# Reading an antibody interface on an Acinetobacter N-acetyltransferase

The target was an N-acetyltransferase from Acinetobacter, possibly just one domain of it: MKEKSMEVQHYENDQRGAFIIPENGERLGELTYVWQGEDKFAIDHTWVSPAARGRGVARELLDAAVAYAREKQVKIIPVCSYVATMFQREKSFADVAV

The starting binder was an antibody Fv: VH: QVQLQESGPGLVAPSQSLSITCTVSGFSLTSYNVNWVRQPPGKGLEWLGMINAKGNTYYNSALKSRLSISKDNSKSQVFLKMNSLHTDDTARYYCARFNTVAIDYWGQGTTVTVSS VL: DIVLTQSPASLSASVGETVTITCRASGNIHINLAWYQQKQGKSPQLLVYYAFMLADGVPSRFSGSGSGTQYSLKINSLQPDDFGSYYCQHTNYPSTFGGGTKLEIK

In silico complex, binder last:
Amino acid sequence: MKEKSMEVQHYENDQRGAFIIPENGERLGELTYVWQGEDKFAIDHTWVSPAARGRGVARELLDAAVAYAREKQVKIIPVCSYVATMFQREKSFADVAV
Amino acid sequence: QVQLQESGPGLVAPSQSLSITCTVSGFSLTSYNVNWVRQPPGKGLEWLGMINAKGNTYYNSALKSRLSISKDNSKSQVFLKMNSLHTDDTARYYCARFNTVAIDYWGQGTTVTVSS
Amino acid sequence: DIVLTQSPASLSASVGETVTITCRASGNIHINLAWYQQKQGKSPQLLVYYAFMLADGVPSRFSGSGSGTQYSLKINSLQPDDFGSYYCQHTNYPSTFGGGTKLEIK
Repeated sequence: MKEKSMEVQHYENDQRGAFIIPENGERLGELTYVWQGEDKFAIDHTWVSPAARGRGVARELLDAAVAYAREKQVKIIPVCSYVATMFQREKSFADVAV
Repeated sequence: QVQLQESGPGLVAPSQSLSITCTVSGFSLTSYNVNWVRQPPGKGLEWLGMINAKGNTYYNSALKSRLSISKDNSKSQVFLKMNSLHTDDTARYYCARFNTVAIDYWGQGTTVTVSS
Repeated sequence: DIVLTQSPASLSASVGETVTITCRASGNIHINLAWYQQKQGKSPQLLVYYAFMLADGVPSRFSGSGSGTQYSLKINSLQPDDFGSYYCQHTNYPSTFGGGTKLEIK
């Protein structure tokens, strides 16, 4: 059986933004960032609801943020510990890592 | 069309219990959280608690021992019960829908007066 | 529970002025903050969510900002319809409201 991708919602103004994964009116997880000039943003918070642990929510949020950075041709400053750890572990993020 | 409407007793004696019903339409209680908020006359908003789509509840820590929130999904109703009332519990009571980021719809509220 | 401290508690201003209302949290709330407007005798209405996102239909002269423990709502070029009370809310559970700010016409 094929796994269904989680739907990620994206909110942003010219200074900061957030990605969230909703389910039935609740947030399963969220990732927030702050623009640092025009060429990079700092991910300063990644959170997953305890009820959603083990469902890959943090990874879906990171993948969405990385896809966005690639589309915008910008870099990511990994301020939050989850993103910092993932950037150290996986070479595939090297193109967006600061 | 999203609507929430509160129905409560109006006047309640001290030491008794308060029961308020929130009837919702235009959305399913299996898809949205409902929050309860009160406002004493001339004062600010106070969050009381919520019931989520799956039926789990969270409460204001200061009031937790006196509060109970429940719902009936099939009747589109959410219930607030508060025990051991005193005159400080006089307020307008609101139910309100949470849309994952904020409260996006409020009921009109119902006034409850706690007095002899 | 997170405590939100709003200031000022009340404010008098004239039409056309710019005002700023602040909300300080007792701990980091990571932009999980909403602002509501309540006109006399009415239910509250959402103005801002995620600290910086305007709700649908809210005029662009409103703006929200902040991060961590300090947040602000700014209203440029006050209009007569803007007078009323304003509340911040920490939107994670358990939730809390600030004490409110009453904005009155001078």

The site lay mainly on the target's strands, from Y11 to T32, and included the loop residues N24 and G25. It offered hydrophobic surface at Y11, A18, I20 and P22, alongside the charges of R16, E26, R27 and E30.

All the structures and binding effects we will look at were computed, not measured. HC and LC mark the antibody's heavy and light chains, each numbered sequentially, and residues without a prefix belong to the target. Each design was built on, and compared with, the best one so far, which we will call the template.

## The light chain along the strands

The first design combined HC N33T, LC Y50E and LC M53K. HC N33 had only grazed N24, G25 and E26. LC Y50 had rested on A18 and I20 while hydrogen bonding to E30, and LC M53 had lain against Y11 and E12. The combination was predicted to impair binding, and no reliable pose emerged. Trading an aromatic ring for an acid near E30 was a plausible cause, though three mutations shared the blame.

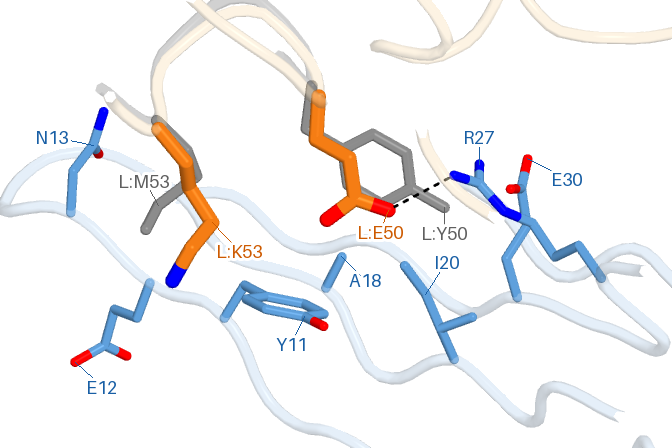
LC Y50E and LC M53K near Y11, E12, A18, I20 and E30, with old side chains in gray, new ones in orange and target residues in blue. Only one of the repeated predictions is pictured each time, with dashes for its possible hydrogen bonds; the text counts only contacts that most of the models share.

Next came LC F52Y, at a phenylalanine that spanned E12, N13, R16 and G17. This single added hydroxyl was predicted to be harmful. The model could not place the antibody with confidence, so we can only suppose that the extra polar group fitted poorly there.

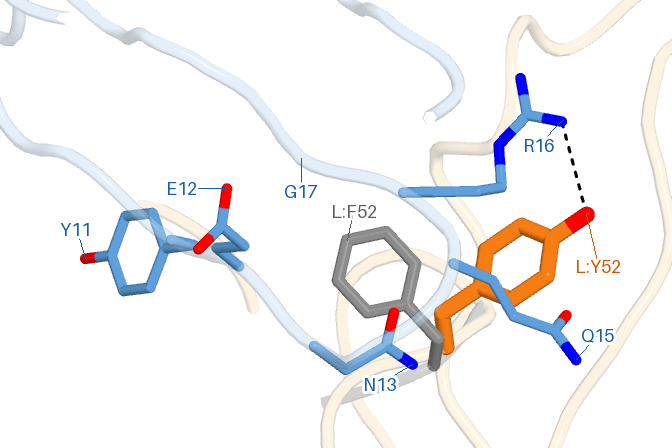
LC F52Y beside E12, N13, R16 and G17.

HC N52Y, LC N32H and LC N92Y then replaced three hydrogen-bonding asparagines, whose partners were E26 for the first, R27 and E30 for the second, and R27 for the third. By the model, this design was less likely to bind. Its pose was uncertain, and the contacts could not tell us which larger ring was responsible.

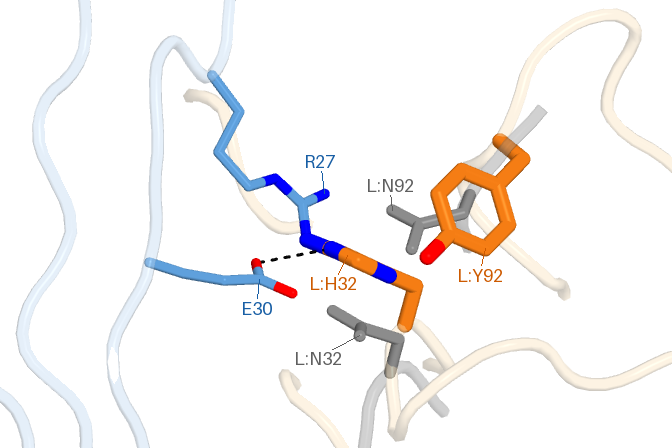
LC N32H and LC N92Y with R27 and E30.

LC N92Y was also tried alone, again replacing the amide that bonded to R27. It was predicted to be neutral, and the template stayed. The tyrosine bonded to E30 instead, while LC T91 picked up R27, apparently an even exchange. That shifted suspicion for the previous result toward the other two mutations, or the combination.

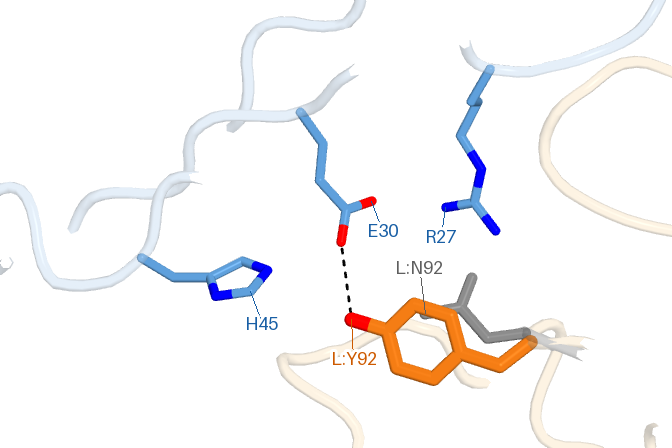
LC N92Y among R27, E30 and H45.

The following design joined HC N52H, at the asparagine holding E26, to LC Y50Q and LC F52N, at the rings covering A18 and I20 and the stretch from E12 to G17. The predicted effect was strongly deleterious, with no dependable pose. Two small amides probably could not replace so much aromatic surface, although the histidine may have contributed.

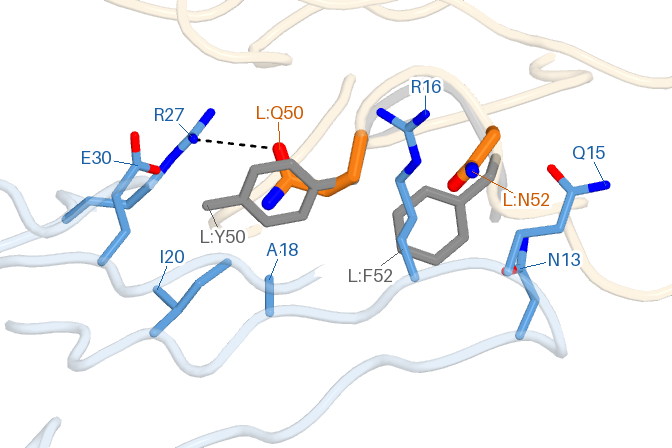
LC F52N and LC Y50Q near N13, R16, A18, I20 and E30.

## The target's loop and the region around R27

HC N33V changed the asparagine that had only brushed N24, G25 and E26. It was predicted to improve binding greatly, and this design became the template. The valine settled against E26. A charged residue still has nonpolar carbons, and a compact hydrophobic neighbor probably suited them better than an amide with no hydrogen bond to the target.

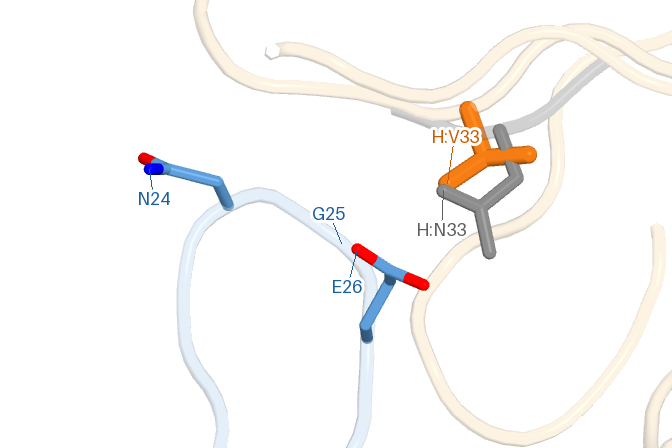
HC N33V beside N24, G25 and E26.

HC V33I added one carbon to that contact with E26. The model found it harmless but no help, so valine stayed. Isoleucine touched the same residue, suggesting room for the extra carbon but little to gain from it.

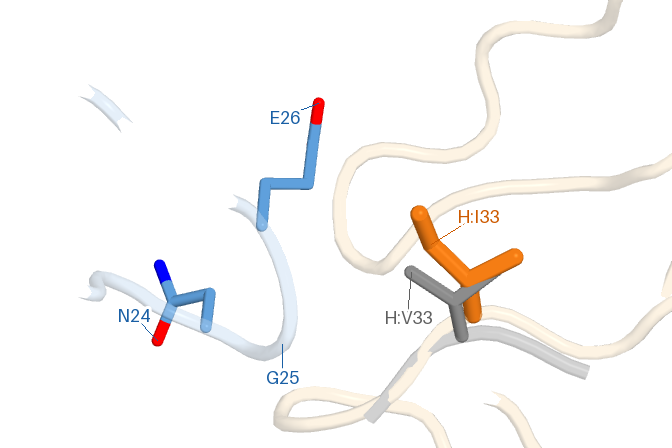
HC V33I beside N24, G25 and E26.

Then came HC N99D, HC V101L and LC N32H. HC N99 had been marginally in touch with G25, and HC V101 with Y11, I20 and R27, while LC N32 had bonded to R27 and E30. The trio was predicted to be beneficial and was carried forward. The aspartate remained peripheral, but leucine pressed against Y11 and R27, and histidine leaned on R27 while keeping the bond to E30. Fuller packing may have outweighed what was lost, including the contact of HC T100 with P22, its backbone bond to R27, and a bond from LC H30 to H45.

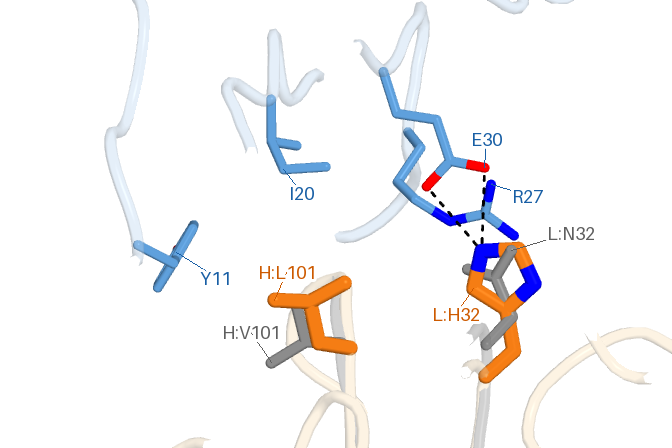
LC N32H and HC V101L around Y11, I20, R27 and E30.

Three tyrosines followed: HC D99Y, LC I31Y and LC H32Y. The aspartate had skimmed G25, the isoleucine had skimmed R16 and T32, and the histidine had engaged R27 and E30. This design was less likely to bind, by the model. Yet the new rings hydrogen bonded to Q9, R16 and E30, respectively, and all made packing contacts. HC L101 did lose its hold on R27, but the contacts offered no clear explanation.

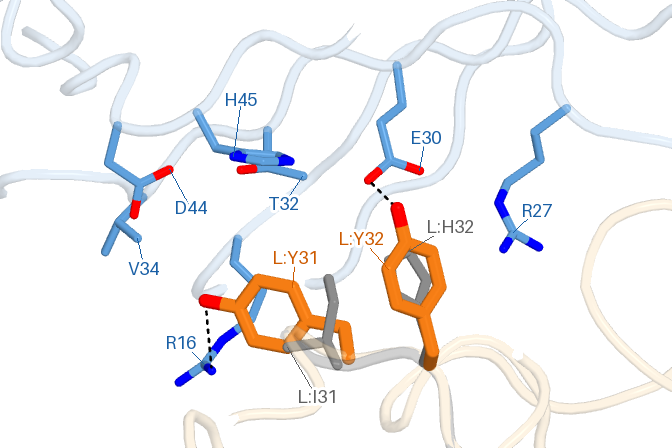
LC H32Y and LC I31Y near R16, R27, E30 and T32.

HC S31N altered a residue whose backbone bonded to the backbone of G25. The prediction was neutral, and serine was retained. Asparagine kept that bond and added one to N24, which may have been worth little more than the bonds to water it replaced.

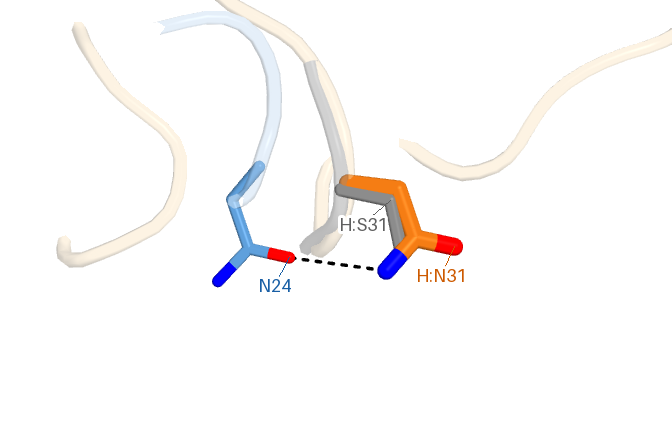
HC S31N next to N24.

## The neighborhood of Y11 and R16

LC M53E put an acid in place of the methionine lying on Y11 and E12. Predicted binding was essentially unchanged, as was the template. Glutamate kept only the Y11 contact. Nearby, HC L101 gained I20, LC I31 gained R16 and LC Y50 gained Y11, while LC F52 left G17 and LC G66 lost its backbone bond to R16. These shifts seemed to cancel.

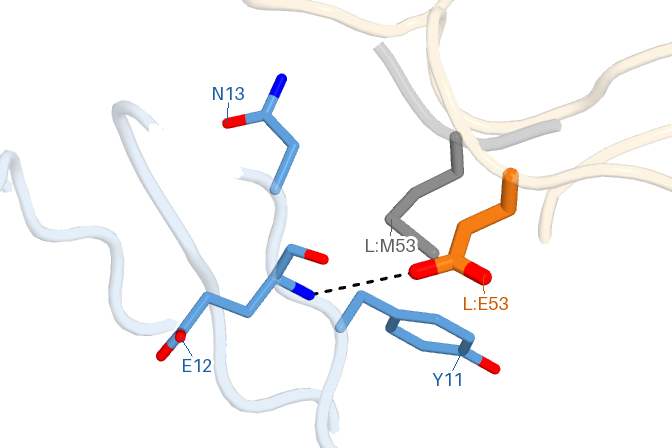
LC M53E with Y11, E12 and N13.

Another design combined HC L101V, LC I31V and LC M53Q. The leucine had contacted Y11 and R27, the isoleucine had lightly touched R16 and T32, and the methionine had covered Y11 and E12. Together they were predicted to be deleterious. Glutamine kept Y11 and bonded to the backbone of E12, but both valines made only glancing contacts. Shortening HC L101 was the likeliest cost, since it gave up real packing.

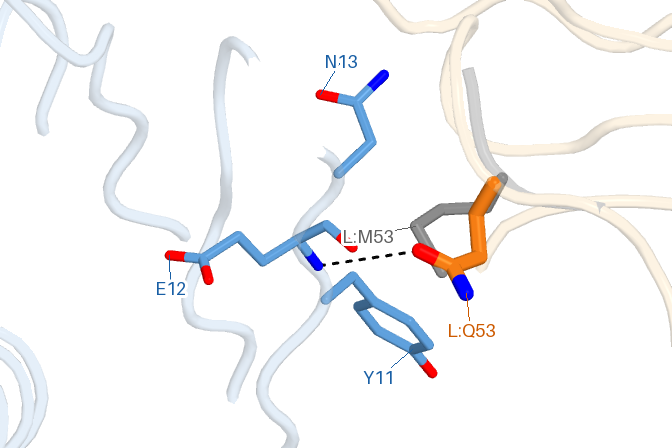
LC M53Q with Y11, E12 and N13.

HC F98Y and HC D99N changed two residues at the fringe of G25, and with them came LC F52L, at the ring spanning E12, N13, R16 and G17. The model predicted impaired binding. The tyrosine gained a bond to R27 and the asparagine stayed marginal, while leucine reached only N13 and R16. That smaller footprint may have mattered, consistent with the earlier sensitivity of LC F52.

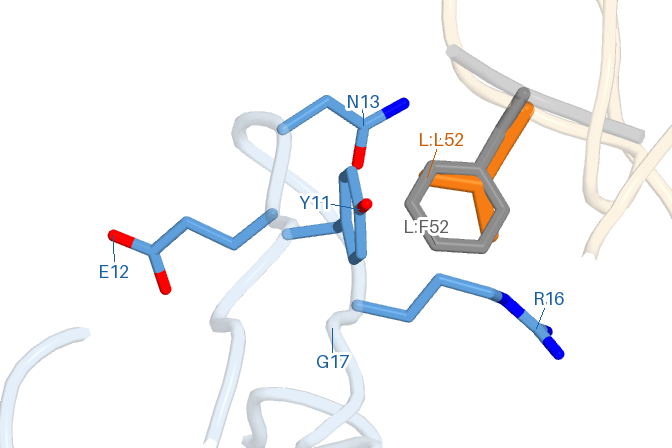
LC F52L beside E12, N13, R16 and G17.

LC I31L, LC M53E and LC N92D were tried together. The old residues had, in turn, grazed R16 and T32, lain on Y11 and E12, and hydrogen bonded to R27. This set was predicted to be helpful and became the template. Leucine now rested against R16, glutamate kept Y11, and aspartate formed a salt bridge with R27. HC L101 also gained I20, although LC F52 withdrew from R16 and G17. Because LC M53E had been neutral alone, the salt bridge and the leucine were the likelier contributors, but this design could not separate them.

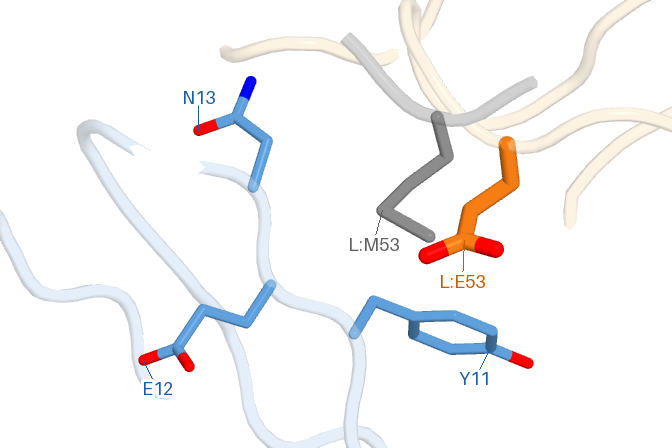
LC M53E, shown with Y11, E12 and N13.

## The patch around I20

HC D99N, HC L101F and LC Y50K came next. The aspartate had hardly reached G25, the leucine had contacted Y11, I20 and R27, and the tyrosine had covered A18, I20 and E30, bonding to the last. By the model, the result was far less likely to bind. The asparagine stayed peripheral, phenylalanine lost R27, and lysine retained only I20, forming no salt bridge with E30. LC Y49 also lost Y11. The cluster of contacts across this patch had apparently loosened.

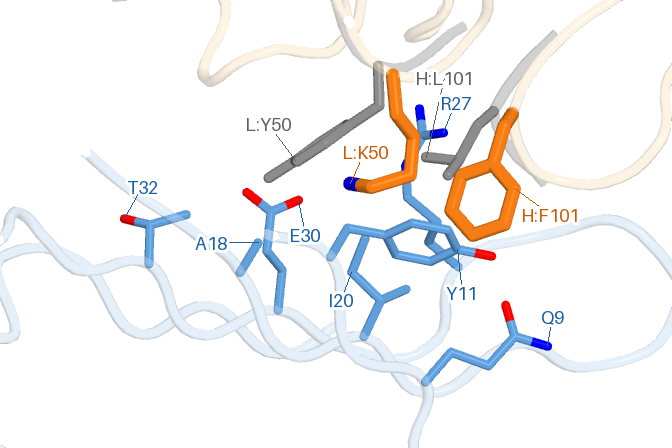
LC Y50K and HC L101F around Y11, A18, I20, R27 and E30.

LC Y50E replaced that same tyrosine on A18, I20 and E30, accompanied by LC E53A, at the Y11 contact, and LC D92L, at the salt bridge to R27. The mutations were predicted to be harmful. Alanine still touched Y11, but leucine scarcely met R27. The new glutamate paired with R27, yet sat close to the like charge of E30 and left the hydrophobic patch uncovered. A relocated salt bridge probably could not repay those costs.

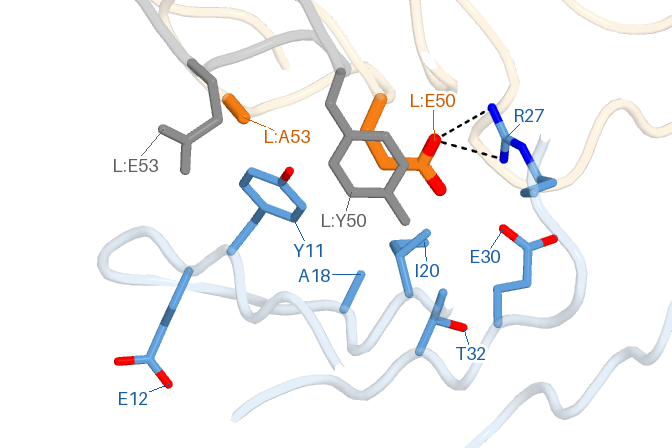
LC Y50E and LC E53A near Y11, A18, I20, R27 and E30.

HC S31R, HC L101R and LC D92L changed the backbone partner of G25, the leucine on Y11, I20 and R27, and the acid paired with R27. Binding was predicted to be severely impaired. HC R31 preserved the backbone bond. HC R101 touched and bonded to Y11 but lost I20 and R27, and the salt bridge from LC D92 was gone. Adding positive charge near R27 while removing its acidic partner was a likely cause.

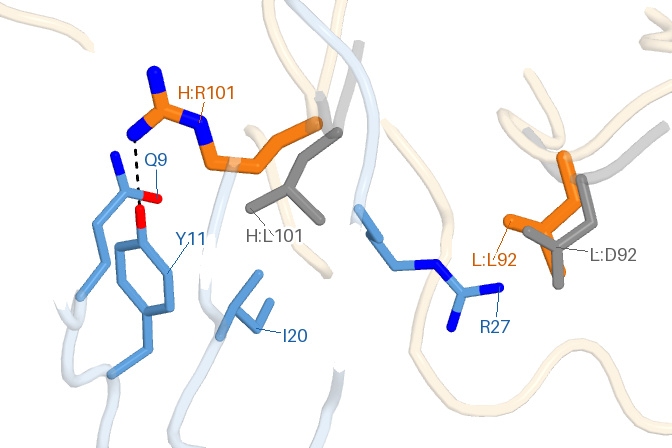
HC L101R and LC D92L around Y11, I20 and R27.

## What this target asks of a binder

The best design carried HC N33V, N99D and V101L, together with LC I31L, N32H, M53E and N92D. It had a confidently modelled interface and was predicted to be far more likely to bind than the starting antibody.

Its sequence was: VH: QVQLQESGPGLVAPSQSLSITCTVSGFSLTSYVVNWVRQPPGKGLEWLGMINAKGNTYYNSALKSRLSISKDNSKSQVFLKMNSLHTDDTARYYCARFDTLAIDYWGQGTTVTVSS VL: DIVLTQSPASLSASVGETVTITCRASGNIHLHLAWYQQKQGKSPQLLVYYAFELADGVPSRFSGSGSGTQYSLKINSLQPDDFGSYYCQHTDYPSTFGGGTKLEIK

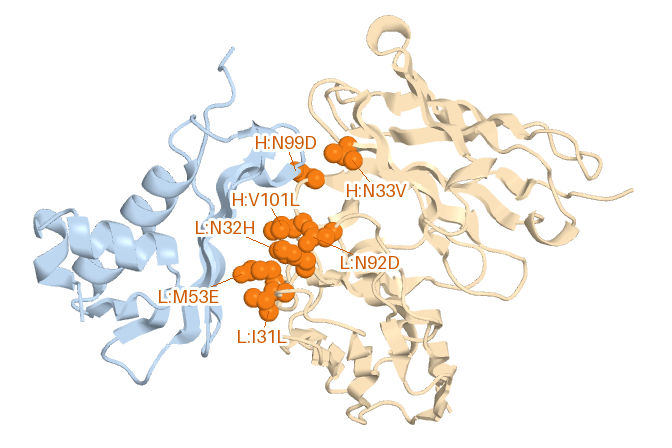
The whole final complex, with the target in pale blue, the binder in pale orange and side chains that differ from the start as orange spheres.

At the target's loop, the predictions favored a small branched hydrophobic residue at HC 33, against E26. Valine there was the only gain traced to a single mutation, and isoleucine did about as well. Around it, HC N52 bonded to E26, and HC S31 and HC T100 held G25 through their backbones.

Across the strands, the predictions favored leucine at HC 101 for Y11, I20 and R27, tyrosine at LC 50 for A18, I20 and E30, and phenylalanine at LC 52 for Y11, E12 and N13. At the charged residues, they favored LC H32 bridging R27 and E30, an aspartate at LC 92 facing R27, and leucine at LC 31 against R16. Most of these preferences came from combined mutations and were correspondingly less certain. HC 31 tolerated asparagine, and LC 53 accepted either methionine or glutamate.

The predictions argued against replacing the rings at LC 50 and LC 52, even with a change as small as LC F52Y, and against losing the packing at HC 101 or leaving R27 with a basic neighbor and no acidic partner. Extra hydrogen bonds alone were no guarantee of better predicted binding, and the favored designs combined close packing with well-matched polar partners.